# Design review: a minibinder for Mediator-associated protein 3

The target was Mediator-associated protein 3 from Brassicaceae, possibly a single domain of it.

Target sequence: MEEVAREEVEIDKDLRRKIKKTVKKILESSNLYKITEIKAREEASLKLDLDLSQDPYKVIVKEEVENFLEEAVKLIGNKLAMLPKRIESTSI

Starting binder sequence: SSPAKRKLRVASEVIREYLRKKPGLSPASRDAAELVLRPSAFLLSLDSPKWARKALSLAERFIAVLQ

Here is the predicted structure of the unmutated complex.
């Protein structure tokens, strides 16, 4: 008896990579003060000629948005650690 | 909605006002402020308490450095 495949949403891994790459480029080139995940997904949909608002594509877009944010948080944390400290309680 | 999201909005505005009023800010501090503010605006659109808390922690660290 096979295990229950709760979700066997199979995407071509080349398409998955293409979606992630497209979303990453959009976020890297966008004005993050104005853009939203929804707008980024809409722009990626246009570039790829695919409706990314449907699963499983919507999940892939969300995953890449979160990857982008993790990298951004890491970069910022590194930059802050390198700034000269002026607060009274923290040692270098 | 979330407390972290509200606090992030306030902290972001503190940083933006600081940038407007401090023409002598070091290049490193100005760059760091921009790096904090840019993704914070995007994060507010996600309505995610997890990401709001992460961004708020960074904003508070930056504000502490300025003091």
């Amino acid at each position: 008896m096979e295990e229950v495949a709760r979700e066997e949403v199979e995407i071509d891994k080349d398409l998955r990579r293409k979606i992630k790459k497209t979303v990453k480029k959009i976020l890297e080139s966008s004005n993050l003060y104005k853009i939203t995940e929804i707008k980024a997904r809409e722009e990626a949909s246009l570039k790829l000629d695919l409706d990314l608002s449907q699963d499983p594509y919507k999940v892939i877009v969300k995953e890449e948005v979160e990857n982008f944010l993790e990298e951004a948080v890491k970069l910022i944390g590194n930059k802050l650690a390198m700034l000269p400290k002026r607060i009274e309680s923290t040692s270098i | 909605s979330s407390p972290a999201k509200r606090k992030l909005r306030v902290a972001s505005e503190v940083i933006r006002e600081y940038l407007r009023k401090k023409p002598g800010l070091s290049p490193a501090s100005r760059d760091a402020a921009e790096l904090v503010l840019r993704p914070s605006a995007f994060l507010l659109s996600l309505d995610s308490p997890k990401w709001a808390r992460k961004a708020l922690s960074l904003a508070e660290r930056f504000i502490a450095v300025l003091q």

All structures and outcomes here were computed rather than measured, by predicting each complex and scoring its interface.

## Round 1: E34L

E34L was far inferior to the starting design by the score and was dropped. On binder helix 2, E34 had rested against target Y33 and formed a hydrogen bond with it. A leucine side chain cannot make that bond, which may have contributed, but the variant could not be placed reliably on the target, so its contacts were unknown.

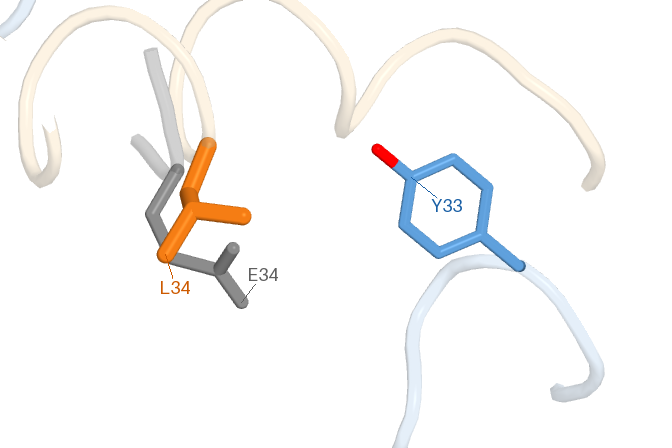
E34L beside target Y33, with the old side chain in gray, the new one in orange and the target residue in blue. In every panel, a dashed line is a polar contact in that particular model; the discussion ignores those that don't recur across predictions.

## Round 2: S45K

With S45K, the design was expected to be a far stronger binder than the start, and it became the best design so far. S45, at the end of binder helix 2, had touched only target T36. Lysine kept that contact, lay against target K34 and formed hydrogen bonds to the backbone of target L32 and Y33. Its length and terminal amine probably suited the exposed carbonyls of this target loop. Elsewhere, binder P39 and W51 gained contacts, while binder R61 lost its hydrogen bond to target G77.

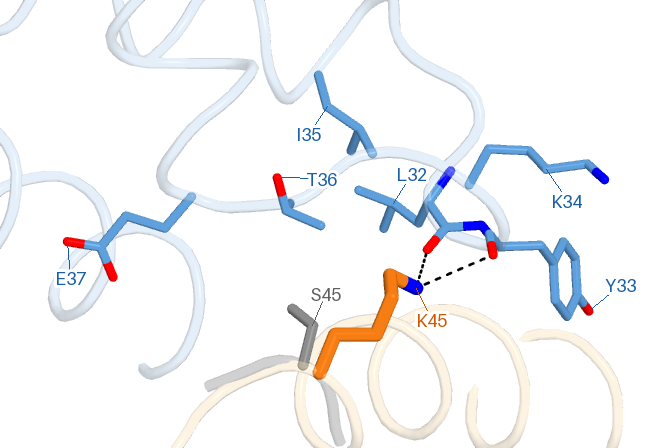
S45K beside the target stretch from L32 to E37.

## Round 3: K45L/L58K

K45L/L58K was far inferior by the score, so K45 and L58 stayed. No dependable binding arrangement was predicted. K45L removed the amine that bonded to the target loop, while L58K, on binder helix 3, put a charge where leucine had met the hydrophobic target residues V73 and I76. Either change could have caused the decline.

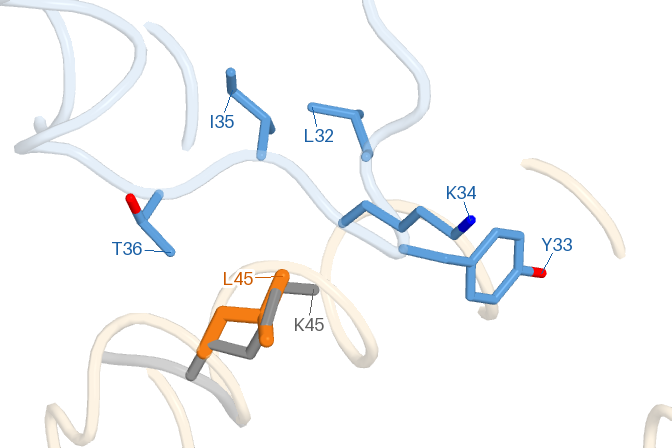
K45L with target L32, Y33, K34, I35 and T36.

## Round 4: A32I/E34T

A32I/E34T was expected to give a weaker binder than the best design so far and was set aside. On binder helix 2, A32 had touched target K79, and the larger isoleucine also reached target L80 and L83. Binder T34, however, lost the glutamate's hydrogen bond to target Y33 and found no lasting partner. Together with round 1, this suggested that the bond mattered at this stage, although A32I could also have carried a cost.

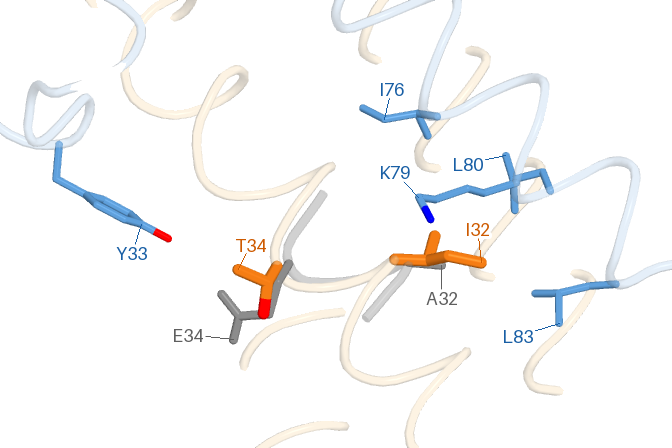
A32I/E34T with target Y33, I76, K79, L80 and L83.

## Round 5: L35D

By the score, L35D was inferior, and the best design so far stood. L35, on binder helix 2, had lain against target L75 and K79. Aspartate formed a salt bridge with K79 but gave up that packing, and binder P39 and K45 lost touch with target A72 and K34, respectively. The new charge pair apparently did not repay the lost nonpolar contact.

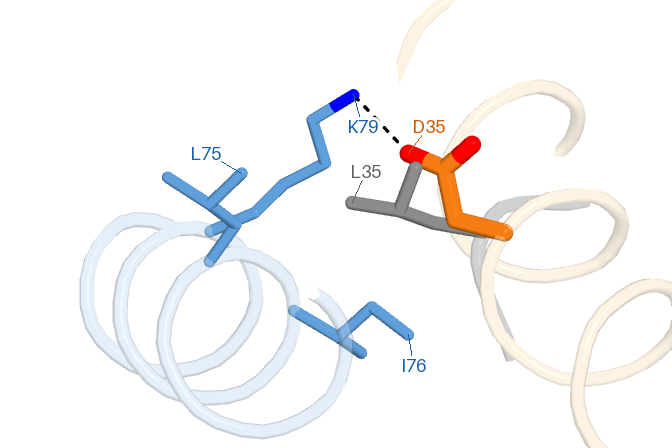
L35D with target L75, I76 and K79.

## Round 6: A32L/L35F

The A32L/L35F variant was expected to be a much weaker binder and was not kept. Both side chains held their earlier contacts, with the new leucine also reaching target L83 and the phenylalanine adding target I76. These gains did not explain the result. Extra bulk near target K79 may have strained the fit, a reading that also suited the larger residue tried at binder position 32 in round 4.

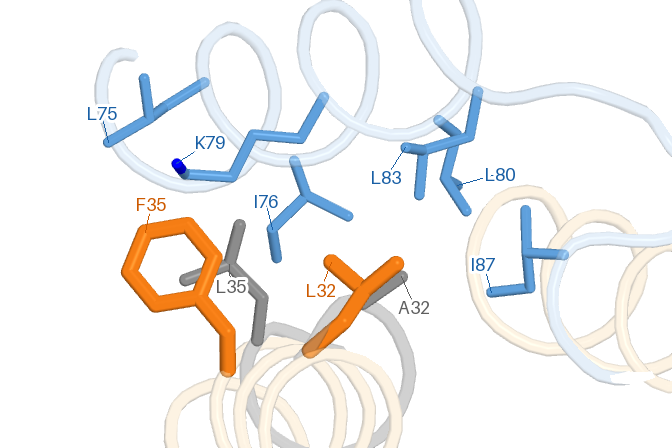
A32L/L35F with target L75, I76, K79, L80, L83 and I87.

## Round 7: F42I/L43W

F42I/L43W proved far inferior by the score and was discarded. F42, on binder helix 2, had nestled among target L27, L32, I35, T36, E37, V65 and L69, with binder L43 also against L69. The predicted complex was too uncertain to show new contacts. A shorter, branched isoleucine may have fitted this largely hydrophobic pocket poorly, or tryptophan may have crowded its edge.

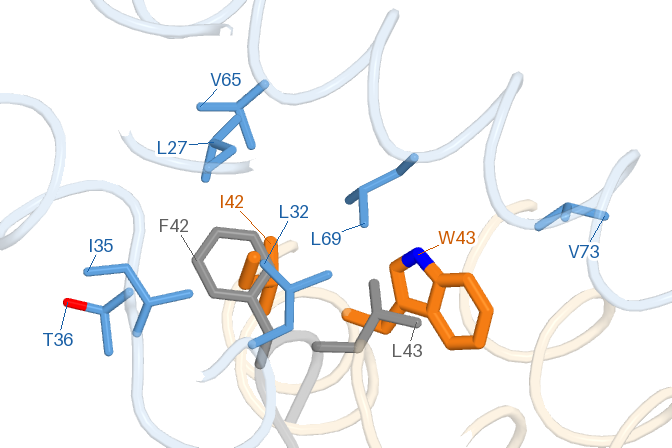
F42I/L43W with target L27, L32, I35, T36, V65, L69 and V73.

## Round 8: S29E/L35D

S29E/L35D was superior by the score, and both changes joined S45K in the best design so far. Early in binder helix 2, S29 had only grazed target L83, whereas glutamate formed a salt bridge with target R86. Binder D35 again paired with target K79, this time also touching I76. New hydrogen bonds linked the backbone of binder G24 to target R86, and binder R61 to the backbone of target G77.

Because L35D alone had been inferior on the same background, S29E accounted for the reversal, plausibly by matching the positive charge of this end of the target. Whether D35 helped once E29 was present remained untested.

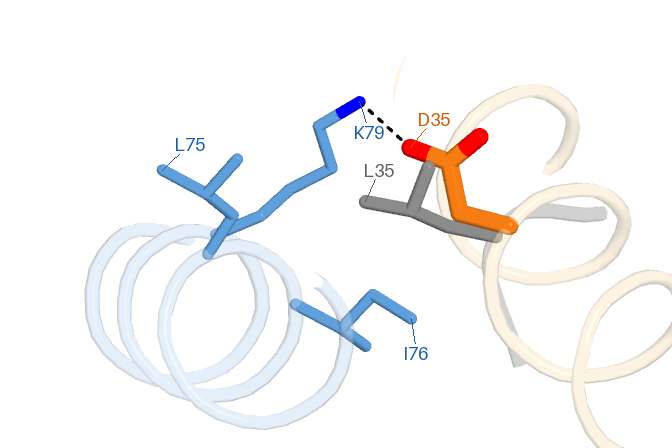
L35D beside target L75, I76 and K79.

## Round 9: A41I

A41I was expected to make a weaker binder, so alanine was retained. Both residues met target Y33 from binder helix 2, and the contacts offered no explanation. Isoleucine is bulkier and less favorable in a helix than alanine, and either property could have mattered.

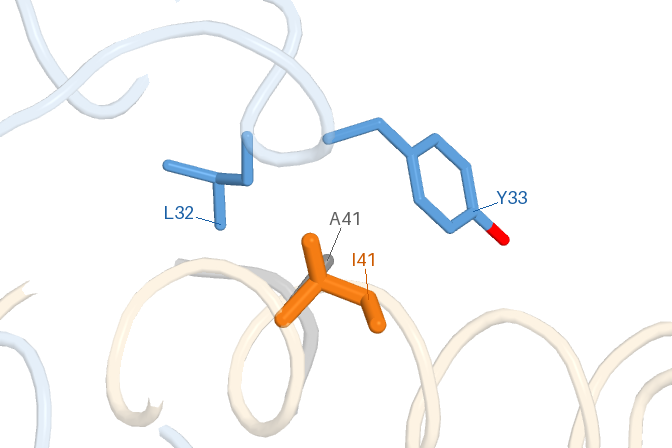
A41I with target L32 and Y33.

## Round 10: R38A/L43V

R38A/L43V was far superior by the score, and both changes were carried forward. The smaller helix 2 side chains kept their predecessors' partners: target L32 and Y33 for A38, and target L69 for V43. Around them, binder P39 gained contact with target L32 and binder K54 formed a salt bridge with target E70, while binder F42 and R61 lost touch with target E37 and L80, respectively. Trimming may have let the binder settle more comfortably, but this round did not separate the two changes.

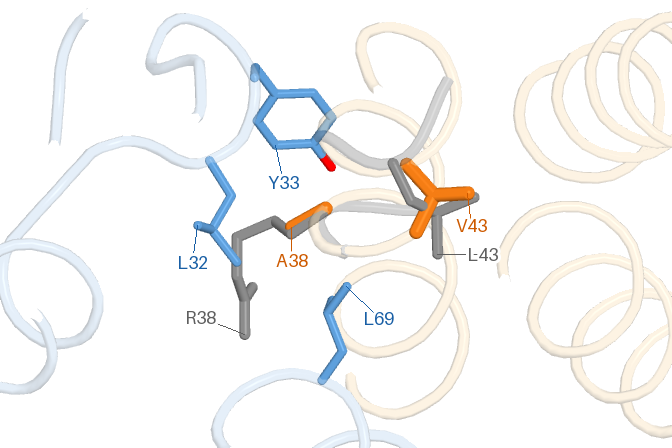
R38A/L43V with target L32, Y33 and L69.

## Round 11: A28P/F62L

A28P/F62L was about level with the best design so far by the score and was not adopted. Proline, like alanine, only brushed target L83. On binder helix 3, F62 had covered target L80 and L83, while leucine reached only L80, which binder R61 now also touched. The aromatic ring therefore seemed dispensable in this pairing.

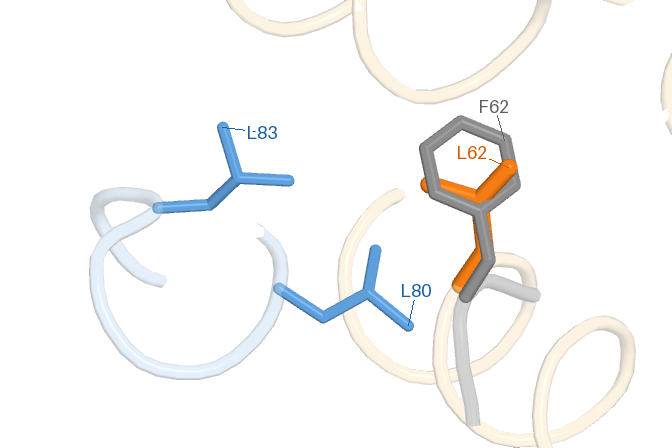
F62L with target L80 and L83.

## Round 12: P39W/L66N

P39W/L66N was expected to yield a weaker binder and was dropped. Binder P39 had touched target L32, whereas tryptophan lay along the target helix at L69, A72, V73 and I76. Near the end of binder helix 3, asparagine lost the contact that L66 had made with target R86. Binder A32, L37 and V43 also lost contacts, although others appeared. The large ring may have displaced its neighbors, or the loss at R86 may have been the main cost.

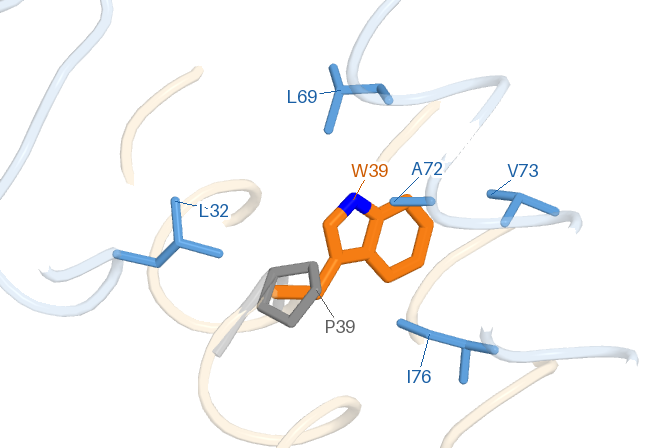
P39W with target L32, L69, A72, V73 and I76.

## Round 13: F42L/W51K

By the score, F42L/W51K was far inferior, and neither change was kept. The prediction gave no trustworthy placement for the binder. Two aromatic side chains had gone at once: F42 from the hydrophobic pocket, and W51, on binder helix 3, from its seat against target E66, L69 and E70. Lysine might have complemented those glutamates, but it lacks tryptophan's broad, flat surface. This round alone could not assign the loss to either change.

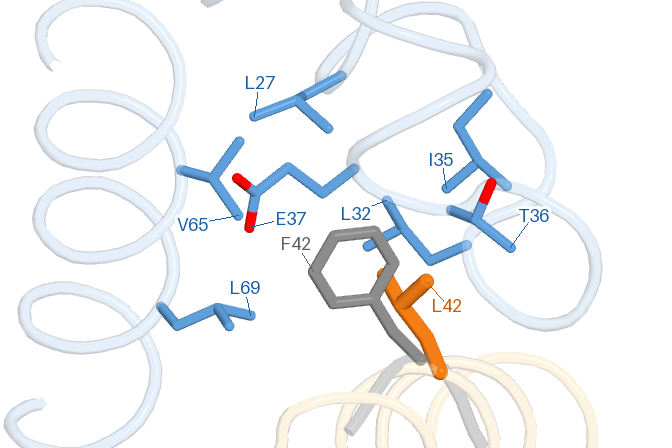
F42L with target L27, L32, I35, T36, E37, V65 and L69.

## Round 14: K54R

K54R was expected to bind about as strongly as the best design so far, which kept its lysine. Arginine made the same salt bridge from binder helix 3 to target E70, and binder R61 picked up a contact with target L80. Either positively charged side chain appeared to serve.

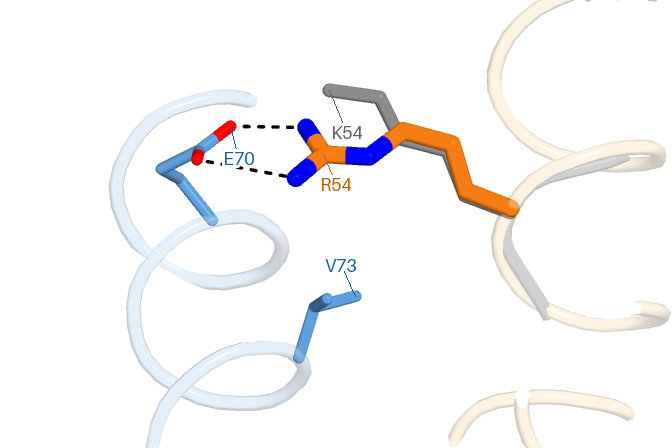
K54R with target E70 and V73.

## Round 15: V65Y

V65Y left the score essentially unchanged and was not carried forward. On binder helix 3, valine had touched target L83. Tyrosine extended to target P84 and R86 as well and formed a hydrogen bond to the P84 backbone, while the backbone of binder L66 bonded to R86. These added contacts brought no evident benefit, perhaps because they involved a loop near the target's end that may be mobile.

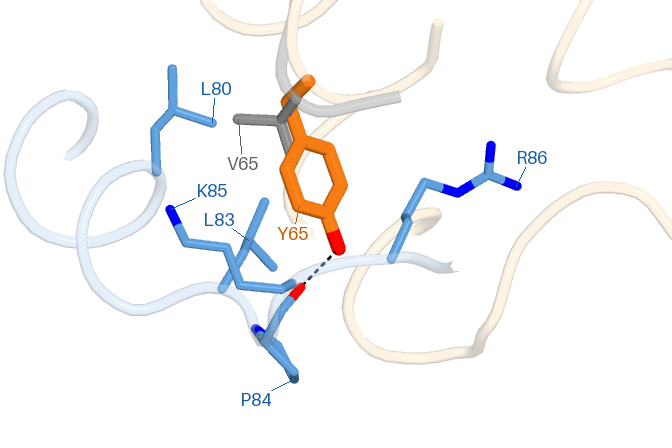
V65Y with target L80, L83, P84, K85 and R86.

## Round 16: P39L/V65D

P39L/V65D was comparable by the score, and the best design so far stayed in place. Leucine exchanged the proline's contact with target L32 for one with target I76. Aspartate gave up the valine's contact with target L83 and only skimmed L80 and R86, forming no salt bridge. Both positions seemed tolerant, although opposing effects could have cancelled.

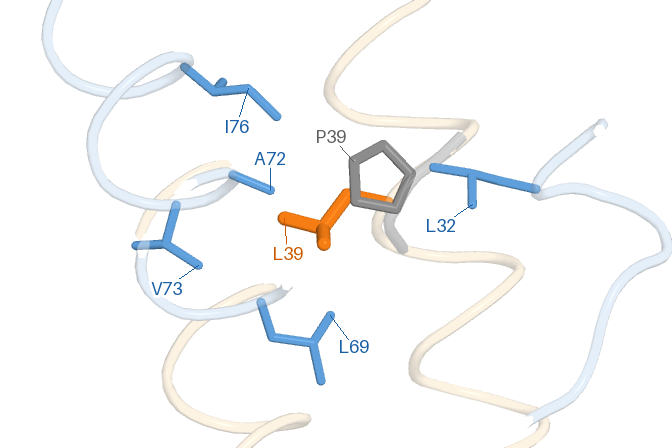
P39L with target L32, L69, A72, V73 and I76.

## Round 17: F42L

F42L alone was expected to give neither a stronger nor a weaker binder, and phenylalanine stayed. Leucine held on to target I35, T36 and L69 but no longer reached L27, L32 or V65, and binder K45 lost its hydrogen bonds to the backbone of target L32 and I35. The contacts did not explain why this cost so little. The result did point to W51K as the damaging change in round 13, at least in combination with F42L.

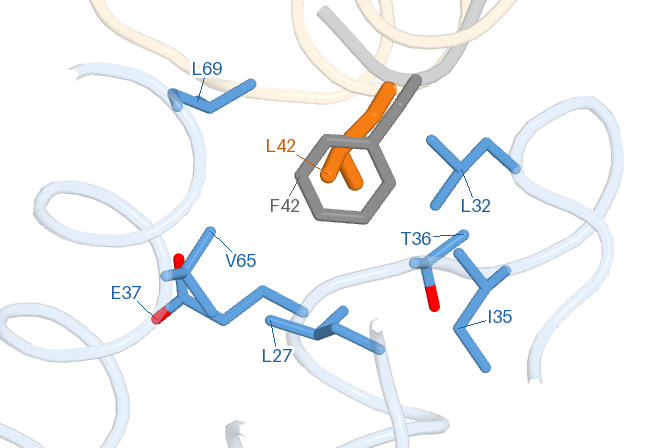
F42L among target L27, L32, I35, T36, E37, V65 and L69.

## Round 18: L8A/A38R

L8A/A38R was roughly equivalent by the score and was not adopted. Position 8, on binder helix 1, had no persistent target contact with either residue. The restored arginine met target L32 and Y33 as alanine had, while binder P39 shifted from target L32 to I76. This hinted that L43V had mattered more than R38A in round 10, although the accompanying L8A prevented a clean comparison.

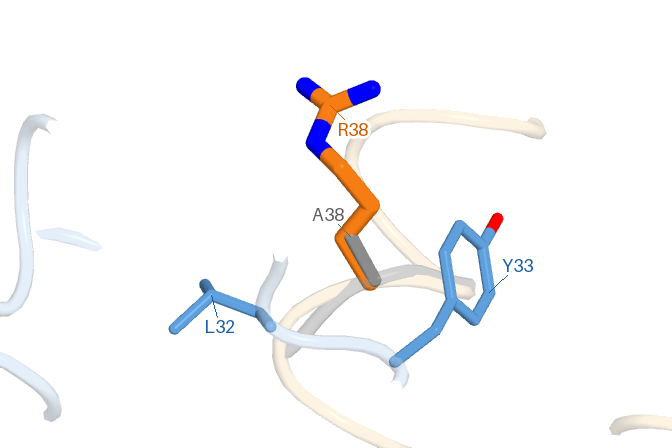
A38R with target L32 and Y33.

## The best design overall

The best design came from round 10 and carried S29E/L35D/R38A/L43V/S45K. It was far superior to the start by the score, and its interface was predicted with confidence.

Final binder sequence: SSPAKRKLRVASEVIREYLRKKPGLSPAERDAAEDVLAPSAFVLKLDSPKWARKALSLAERFIAVLQ

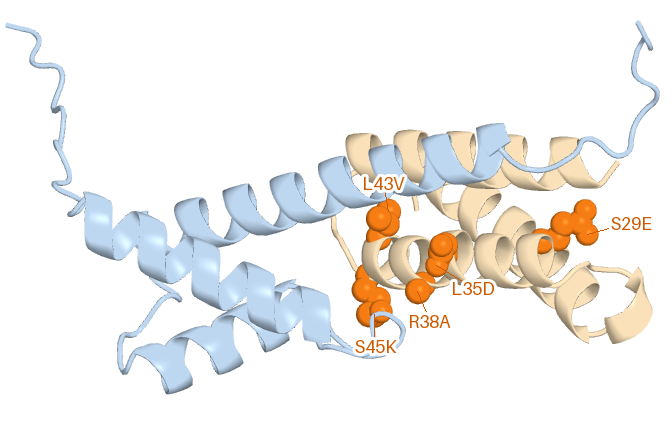
The whole final complex, with the target in pale blue, the binder in pale orange and the side chains changed by S29E/L35D/R38A/L43V/S45K as orange spheres.

## What this target wants from a binder

The clearest preference in the predictions was for lysine at binder position 45, donating hydrogen bonds to the backbone of the target loop at L32, Y33 and I35. Nearby, they favored a hydrophobic side chain at binder position 42, where phenylalanine and leucine both served, and tryptophan at 51 against target E66, L69 and E70. Binder L58 extended this nonpolar surface over target V73, I76 and L80, although it was never varied alone. Alanine was preferred to isoleucine at binder position 41, and the smaller valine was probably helpful at 43.

Around that core, the predictions favored complementary charges, above all binder E29 opposite target R86. In the final design, binder D31 and D35 paired with target K79, although L35D was unfavorable without S29E. Lysine or arginine at binder position 54 matched target E70. Positions 38, 62 and 65 of the binder appeared more permissive.

The predictions argued against leucine at binder position 34, and possibly threonine, even though E34 was no longer among the final design's contacts. They also disfavored paired changes that put lysine at binder position 51 or 58, larger hydrophobic residues at 32 and 35, or tryptophan at 39 or 43. Extra bulk often added contacts without improving the score, and the favored design instead combined a compact hydrophobic face with polar side chains that each reached a specific partner.